# Minibinder mutations against VspR

The site on VspR, a transcriptional regulator from Alteromonadales, posed a problem of mixed chemistry. Its helices placed leucines and phenylalanines beside lysines, glutamates and amides, so a binder had to cover greasy side chains without stranding their polar neighbours away from water.

Target sequence: MKLNFLIAQIVSVENFDNFSALELRAAFLVLHEDKSLCPVEARRFCYAELIKLVRRNWLKKIKSNKTGAVSYKKTALFNAEKILPETTGSMIEKPNLLPHPEKVKAPLLSRLNRYKKELLISFGELEEYEQLSQVHPELNEQLQDKYNQAREQNSALLGKIKAIENLFNPVSKP

Starting binder: MSARRRRIIRRKRRRARALTIQYMQVSRDNGDQAPASSRLLAELMRLNRQIMEIWDQSQREAQ

Co-folded model of the target and the binder:
């Protein structure tokens, strides 16, 4: 079965099961290093790849009767070793794609460790802006945009870390 | 923003930075999926939400 190489990596993670289309897209966007992707195109692209698996009965679509929420569960037919990863579409991707789905865990862990480091740096940046505003009140106006931008980046990093953790533990929802 | 709110935010951010160091250490020593690692991340997310709520309230009052 031919799948985009990033989608193949995501679904081949053993713990990535019982997931929504939004969780698949979030994982895809985490693995895709180019931030220029259009979110609407990414959603459409991820759904198109998801349907390939559903049509072959490798995934079963489950709709909750109570909430209407849709999730996808791996069936006994699911076989990550039979996936043929390929580069498709207009998405910008690195050419050294992982040919084996079982290797997605190592890249995700490397990315998680990088984000943890960036998170620590981001907290230091925020602390410095707060200190500069306190020591040099005349700079408050110049610092306001930088401070707000740094706050948004800090929250985005936490969101990225959470998304990767969800890939390892997709079931733990309170 | 009031001086009290600024002090609360600074205190919470110092705690969040300390937890980030612990999270990195626990993840390195015990694995990223260890229960202690997951608990530290959950606390980081809670602190971030508390900071965001305080900051958002301050912005609404400044309108």

The 63-residue binder had two helices joined by a loop. Below, residues numbered above 100 belong to the target, and all others to the binder. Every structure and effect on binding was inferred by computation, and none was observed in an experiment.

1. I21L moved a side-chain branch in helix 1. The starting design had no reliable placement on the target, so its contacts were unknown. Predicted binding stayed about the same, and the start remained the running best. L21 rested against L120, and the similarity of the two aliphatic side chains probably explained the tie.

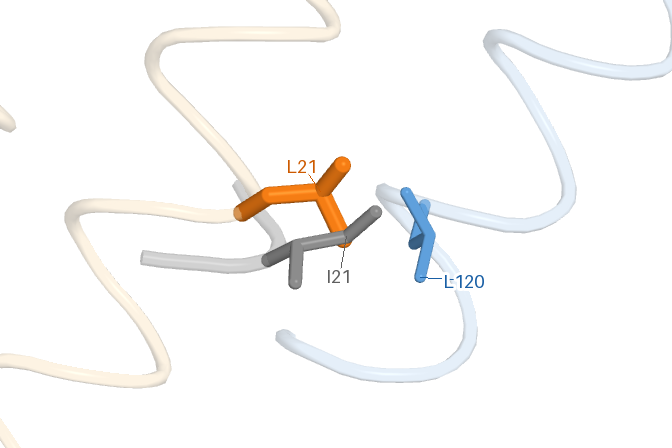
I21L beside target L120, with the old side chain gray, the new one orange and target residues blue. Only one of the repeated predictions is pictured each time, with dashes for its possible hydrogen bonds; the text goes by what most predictions agree on, which may be fewer bonds.

2. R14K exchanged one positive side chain for another in helix 1, again with the original contacts unknown. It was predicted to leave binding essentially unchanged and was not kept. K14 found no consistent partner.

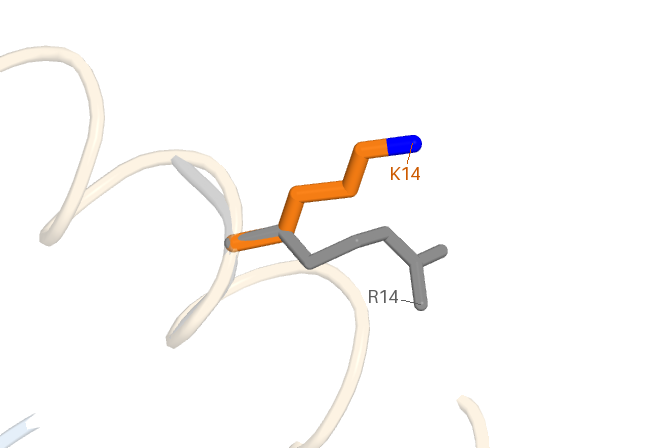
Overlay of R14K, with no target residue near enough to draw.

3. M24D/Q33E put an acid into each helix, replacing residues whose partners were undefined. The pair was predicted to diminish binding. This mutant also lacked a dependable pose, so contacts could not explain the loss.

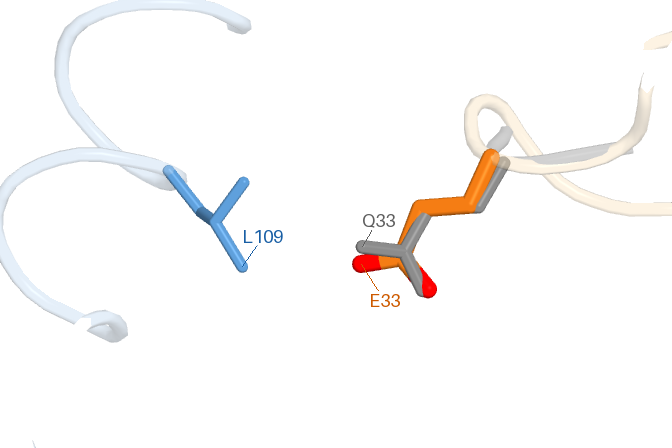
Overlay of Q33E near target L109.

4. L41E replaced a helix 2 leucine of unknown contacts with a carboxylate, and was predicted to diminish binding. No clear binding geometry emerged, though losing hydrophobic surface was a plausible cost.

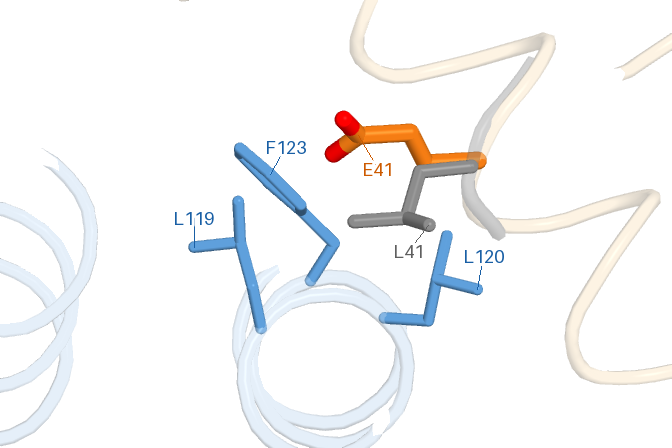
Overlay of L41E with target L119, L120 and F123.

5. T20W put a large indole in place of a small helix 1 residue with no assigned partners. Predicted binding diminished. The bulk may have been hard to accommodate, but the placement was too uncertain to tell.

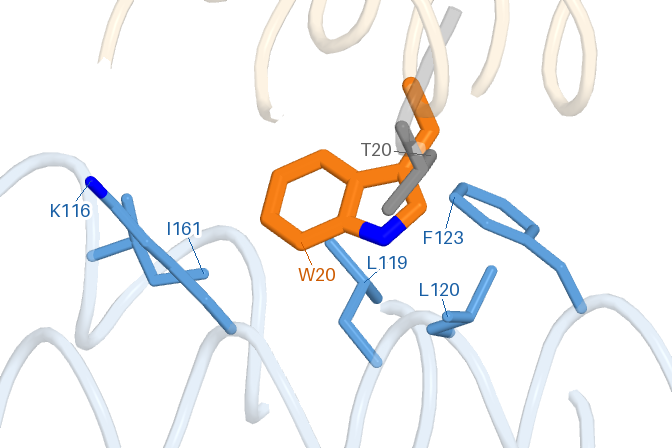
T20W among target K116, L119, L120, F123 and I161.

6. S38N swapped a helix 2 hydroxyl, its surroundings unresolved, for an amide. The mutation was predicted to diminish binding, and there was no trustworthy structure to show why.

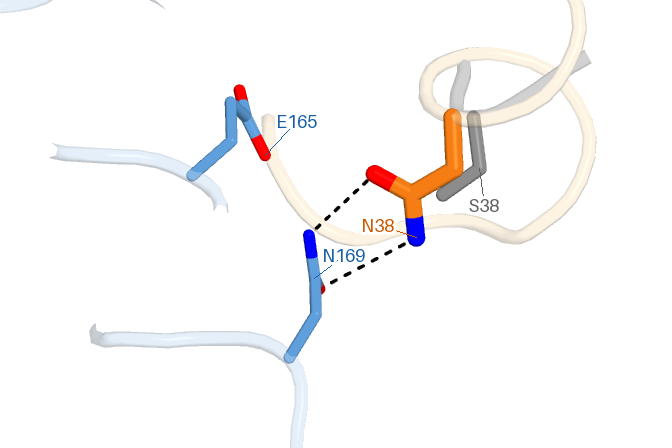
S38N near target E165 and N169.

7. R17M/M52N removed a charge from helix 1 and added an amide to helix 2, where neither old residue had known contacts. Together they were predicted to boost binding greatly, and this mutant became the running best. In a now well-defined complex, M17 lay against F123, while N52 hydrogen-bonded to R151 and S155. Each seemed to match its surroundings, one nonpolar and the other polar, but their contributions could not be separated.

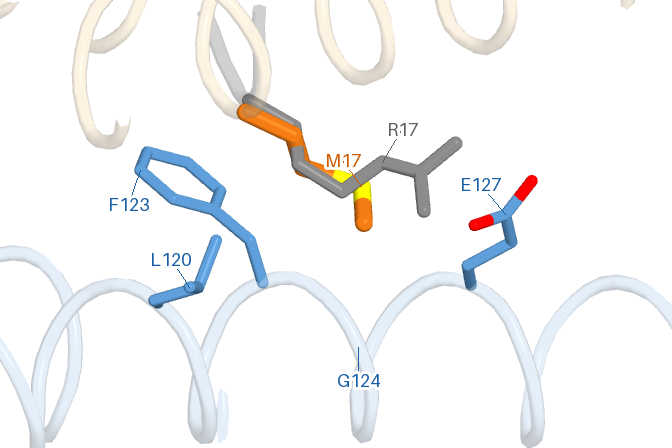
R17M with target L120, F123, G124 and E127.

8. R10Y replaced a helix 1 arginine that only grazed E130 and Q134. It was predicted to diminish binding. Y10 leaned on E127, and W55 lost its packing against Q144. A positive charge probably suited this acidic stretch better than an aromatic ring.

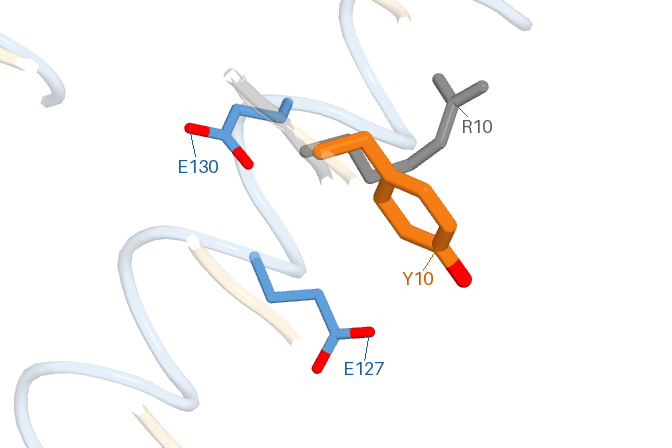
Overlay of R10Y with target E127 and E130.

9. A16L enlarged a helix 1 alanine that sat against F123. Modelled binding diminished. L16 still met F123, but T20 now touched that ring too, M24 moved from K117 to L120, and I21 lost L120. The shuffle suggested that the larger side chain disturbed the seating of the helix.

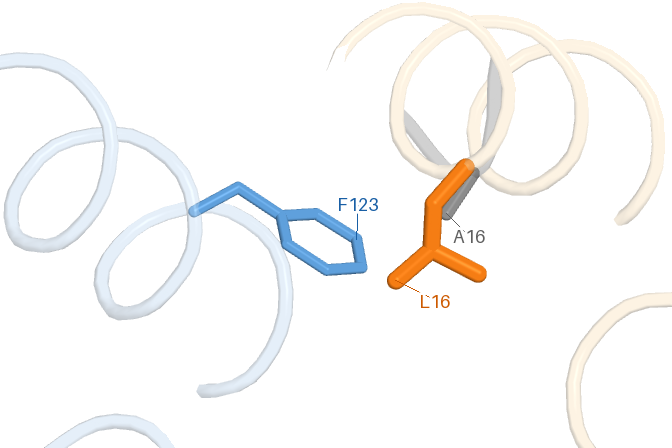
Overlay of A16L beside target F123.

10. R14K/N52W altered an arginine salt-bridged to E127 and the asparagine bonded to R151 and S155. The combination was predicted to diminish binding sharply, and the binder could no longer be placed reliably. Losing the compact amide was a likely cause, although R14K had been neutral only in the starting design and could have mattered here.

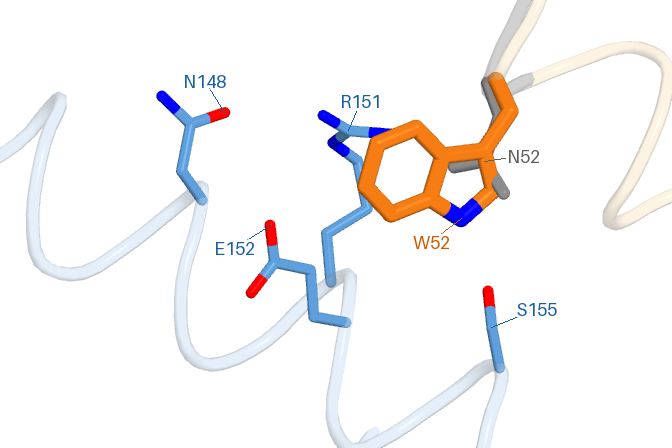
N52W laid onto the earlier pose, with target N148, R151, E152 and S155.

11. L44K/N52A changed two helix 2 residues, a leucine touching F123 and the same hydrogen-bonding asparagine. This mutant was predicted to diminish binding greatly, leaving no well-defined complex. A charge beside the phenyl ring, the removal of the amide, or both could have been responsible.

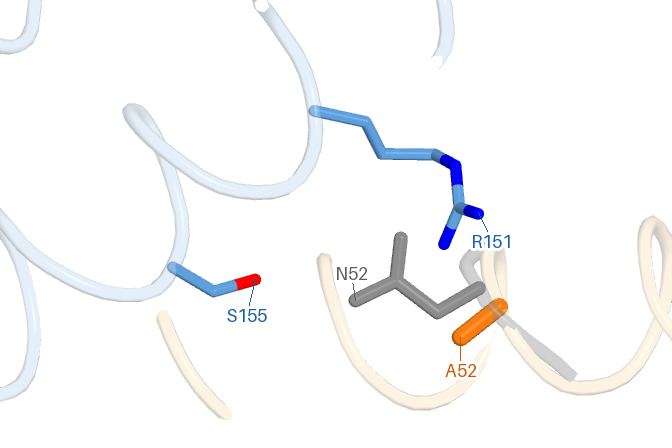
N52A laid onto the earlier pose, with target R151 and S155.

12. I9Y/D32L replaced a helix 1 isoleucine that brushed Y147 and a loop aspartate that touched L109 and L112 and paired with K116. Predicted binding diminished. Y9 packed and hydrogen-bonded with Y147, L32 reached F168 as well as both leucines, and further contacts appeared elsewhere. The lost salt bridge may have outweighed these gains, but neither mutation was tested alone.

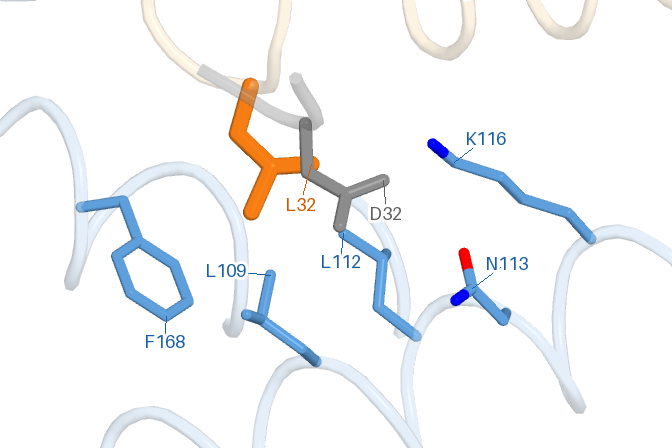
D32L among target L109, L112, K116 and F168.

13. S38R lengthened a helix 2 residue in marginal contact with E165 and N169. It was predicted to boost binding and joined R17M/M52N in the running best. R38 only skimmed the same residues, while N48 gained packing against S155. These contacts explained little, though longer-range attraction to E165, unavailable to the earlier asparagine, may have helped.

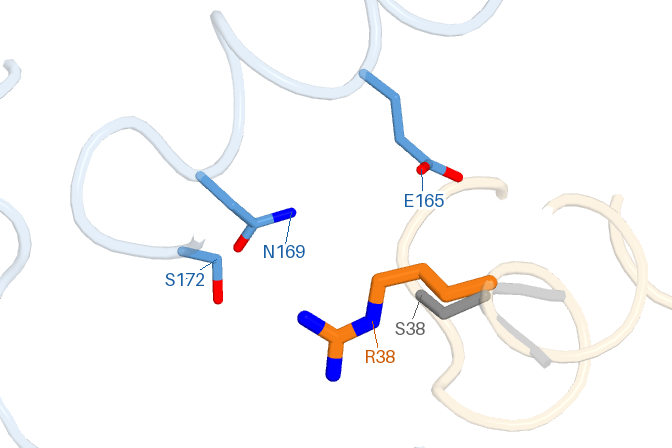
Overlay of S38R with target E165, N169 and S172.

14. Y23T/L41E changed a helix 1 tyrosine lying against K116 and I161, and a helix 2 leucine against I161 and E165. The pair was predicted to diminish binding. T23 hydrogen-bonded to K116 and E41 to the backbone of K162, but neither covered I161, and E41 sat close to the like-charged E165. Repulsion and lost packing were plausible costs, consistent with the earlier result for L41E alone.

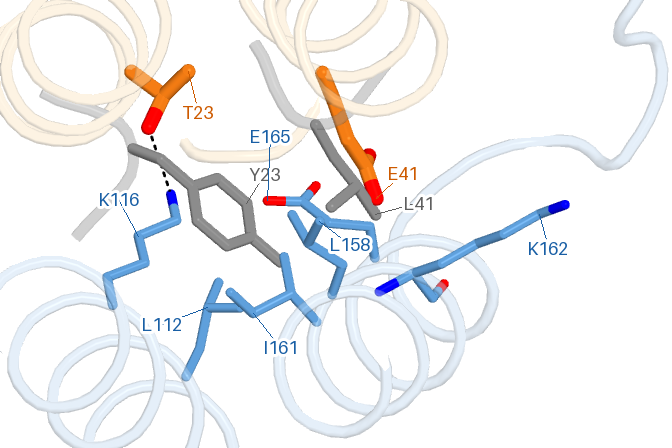
Y23T/L41E with target K116, I161, K162 and E165.

15. M17Y/Q33Y replaced the methionine on F123 and a helix 2 glutamine that touched F168 and hydrogen-bonded to N169. Computed binding diminished. Y17 contacted L120 and F123, and Y33 contacted L109 and F168, but I21 lost L120 and M24 lost K117. Crowding along helix 1 or the missing hydrogen bond could have accounted for the decline.

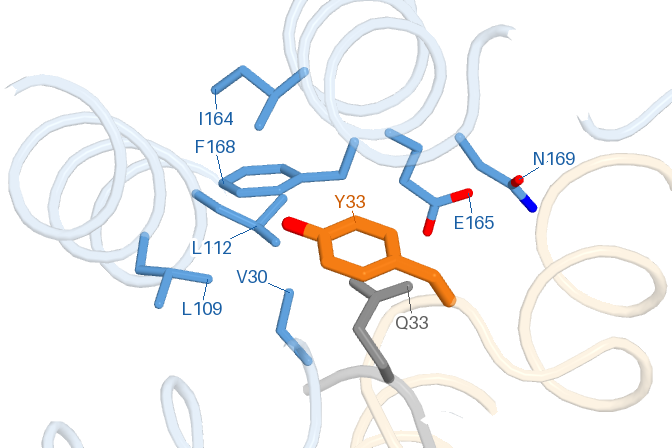
Q33Y with target L109, L112, F168 and N169.

16. R10K changed an arginine that by now packed against E130 and formed a salt bridge with it. The swap was predicted to diminish binding. K10 kept the packing without the bridge. Taken with R10Y, this suggested that arginine's reach and forked guanidinium mattered beyond charge alone.

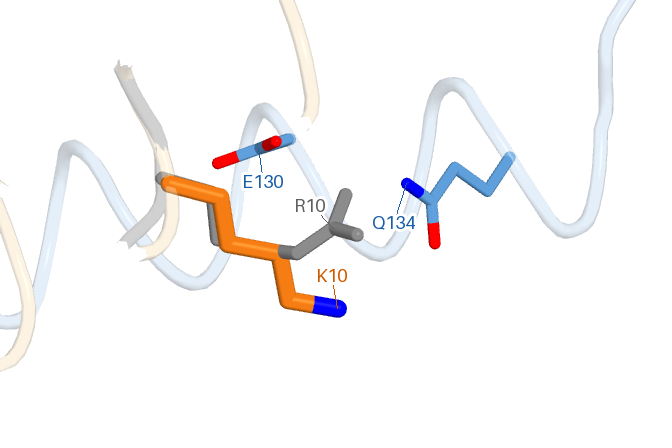
Overlay of R10K with target E130 and Q134.

17. R28P put proline in place of a loop arginine that had no lasting target contact. It was predicted to boost binding greatly and was carried into the running best. P28 nestled against L109, L112, E165 and F168. K116 exchanged its bonds to S27 and D32 for the backbones of Y23 and V26, and D29 formed a salt bridge with K105. Proline probably both covered the largely hydrophobic patch and restricted the loop to a favorable shape.

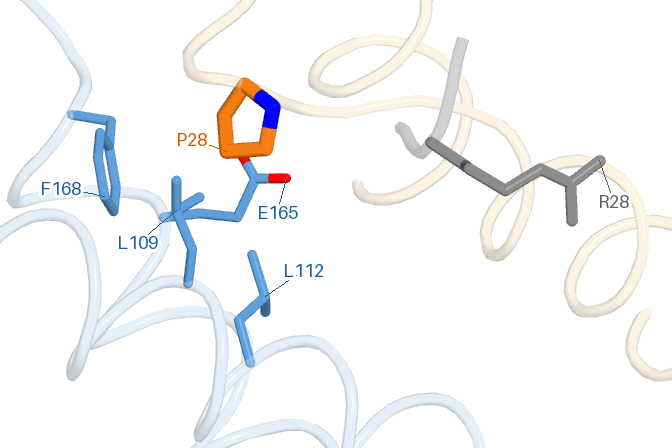
Overlay of R28P with target L109, L112, E165 and F168.

18. R13P replaced a helix 1 arginine that lay across F123, L126 and E127, paired with E130 and hydrogen-bonded to Y147. Binding was predicted to hold about level, and the running best kept R13. P13 touched only L126 and E127, and R10 traded its E130 bridge for contacts with Q134. Such adjustments may have compensated, but the contacts did not really explain why a helix-breaking residue was tolerated.

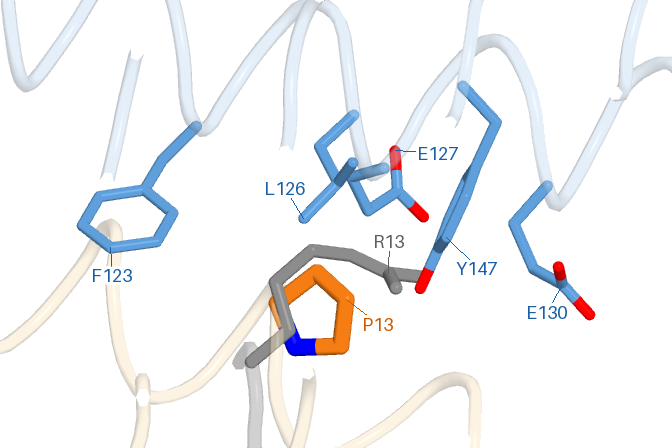
R13P among target F123, L126, E127, E130 and Y147.

19. Y23Q removed a ring that packed against K116 and I161, from a residue that also hydrogen-bonded to E165 and, through its backbone, to K116. The mutation was predicted to diminish binding. Q23 bonded to both charged residues but lost the packing, while the V26 bond to K116 and the D29 bridge to K105 disappeared. The ring seemed to support the neighbouring loop as well as cover I161.

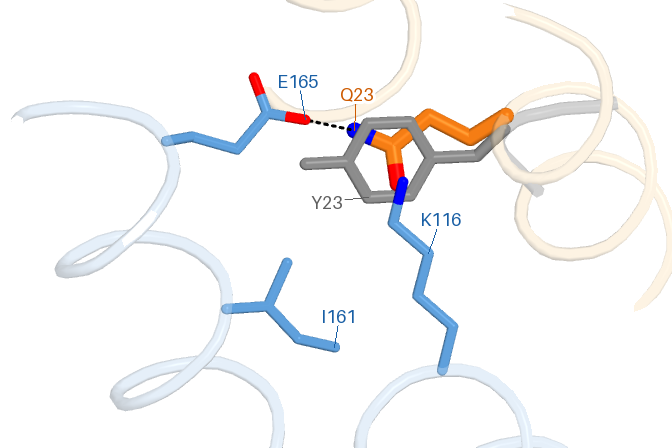
Overlay of Y23Q with target K116, I161 and E165.

The best design overall was mutant 17, carrying R17M/R28P/S38R/M52N, and it was predicted to bind far better than the start.

Final binder: MSARRRRIIRRKRRRAMALTIQYMQVSPDNGDQAPASRRLLAELMRLNRQINEIWDQSQREAQ

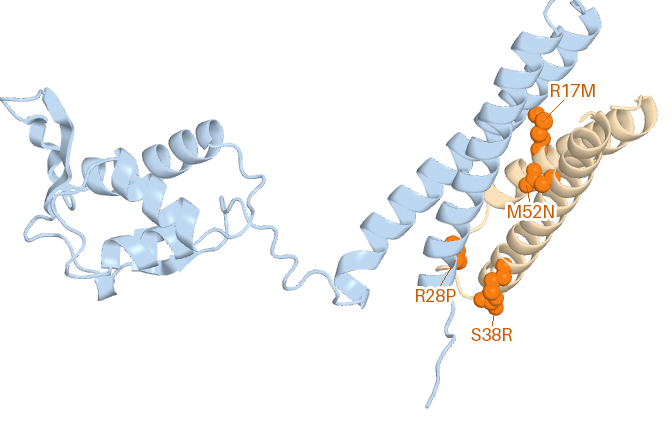
The final complex, with the target pale blue, the binder pale orange and side chains that differ from the start as orange spheres.

On helix 1, the predictions favored modestly sized, mostly nonpolar side chains facing target L120 and F123, supplied by A16, M17, T20, I21 and M24. Arginines at 10, 13 and 14 met the acidic E127 and E130, with arginine preferred at 10 but replaceable at 13. Around the loop, they favored tyrosine at 23 against K116 and I161, and proline at 28 against L109, L112 and F168.

On helix 2, the preferred design had arginine at 38, leucine at 41 over I161, and M45 over L158. Beyond these, N48, N52, W55 and Q59 hydrogen-bonded along the polar stretch from Q144 to S155. A compact amide appeared to suit position 52, although it was never mutated alone. The predictions argued against extra bulk at 16 or 20, an acid at 41 beside E165, and removal of the ring at 23. Paired mutations also cast doubt on a charge at 44 and on giving up polar bonds merely to add hydrophobic contact.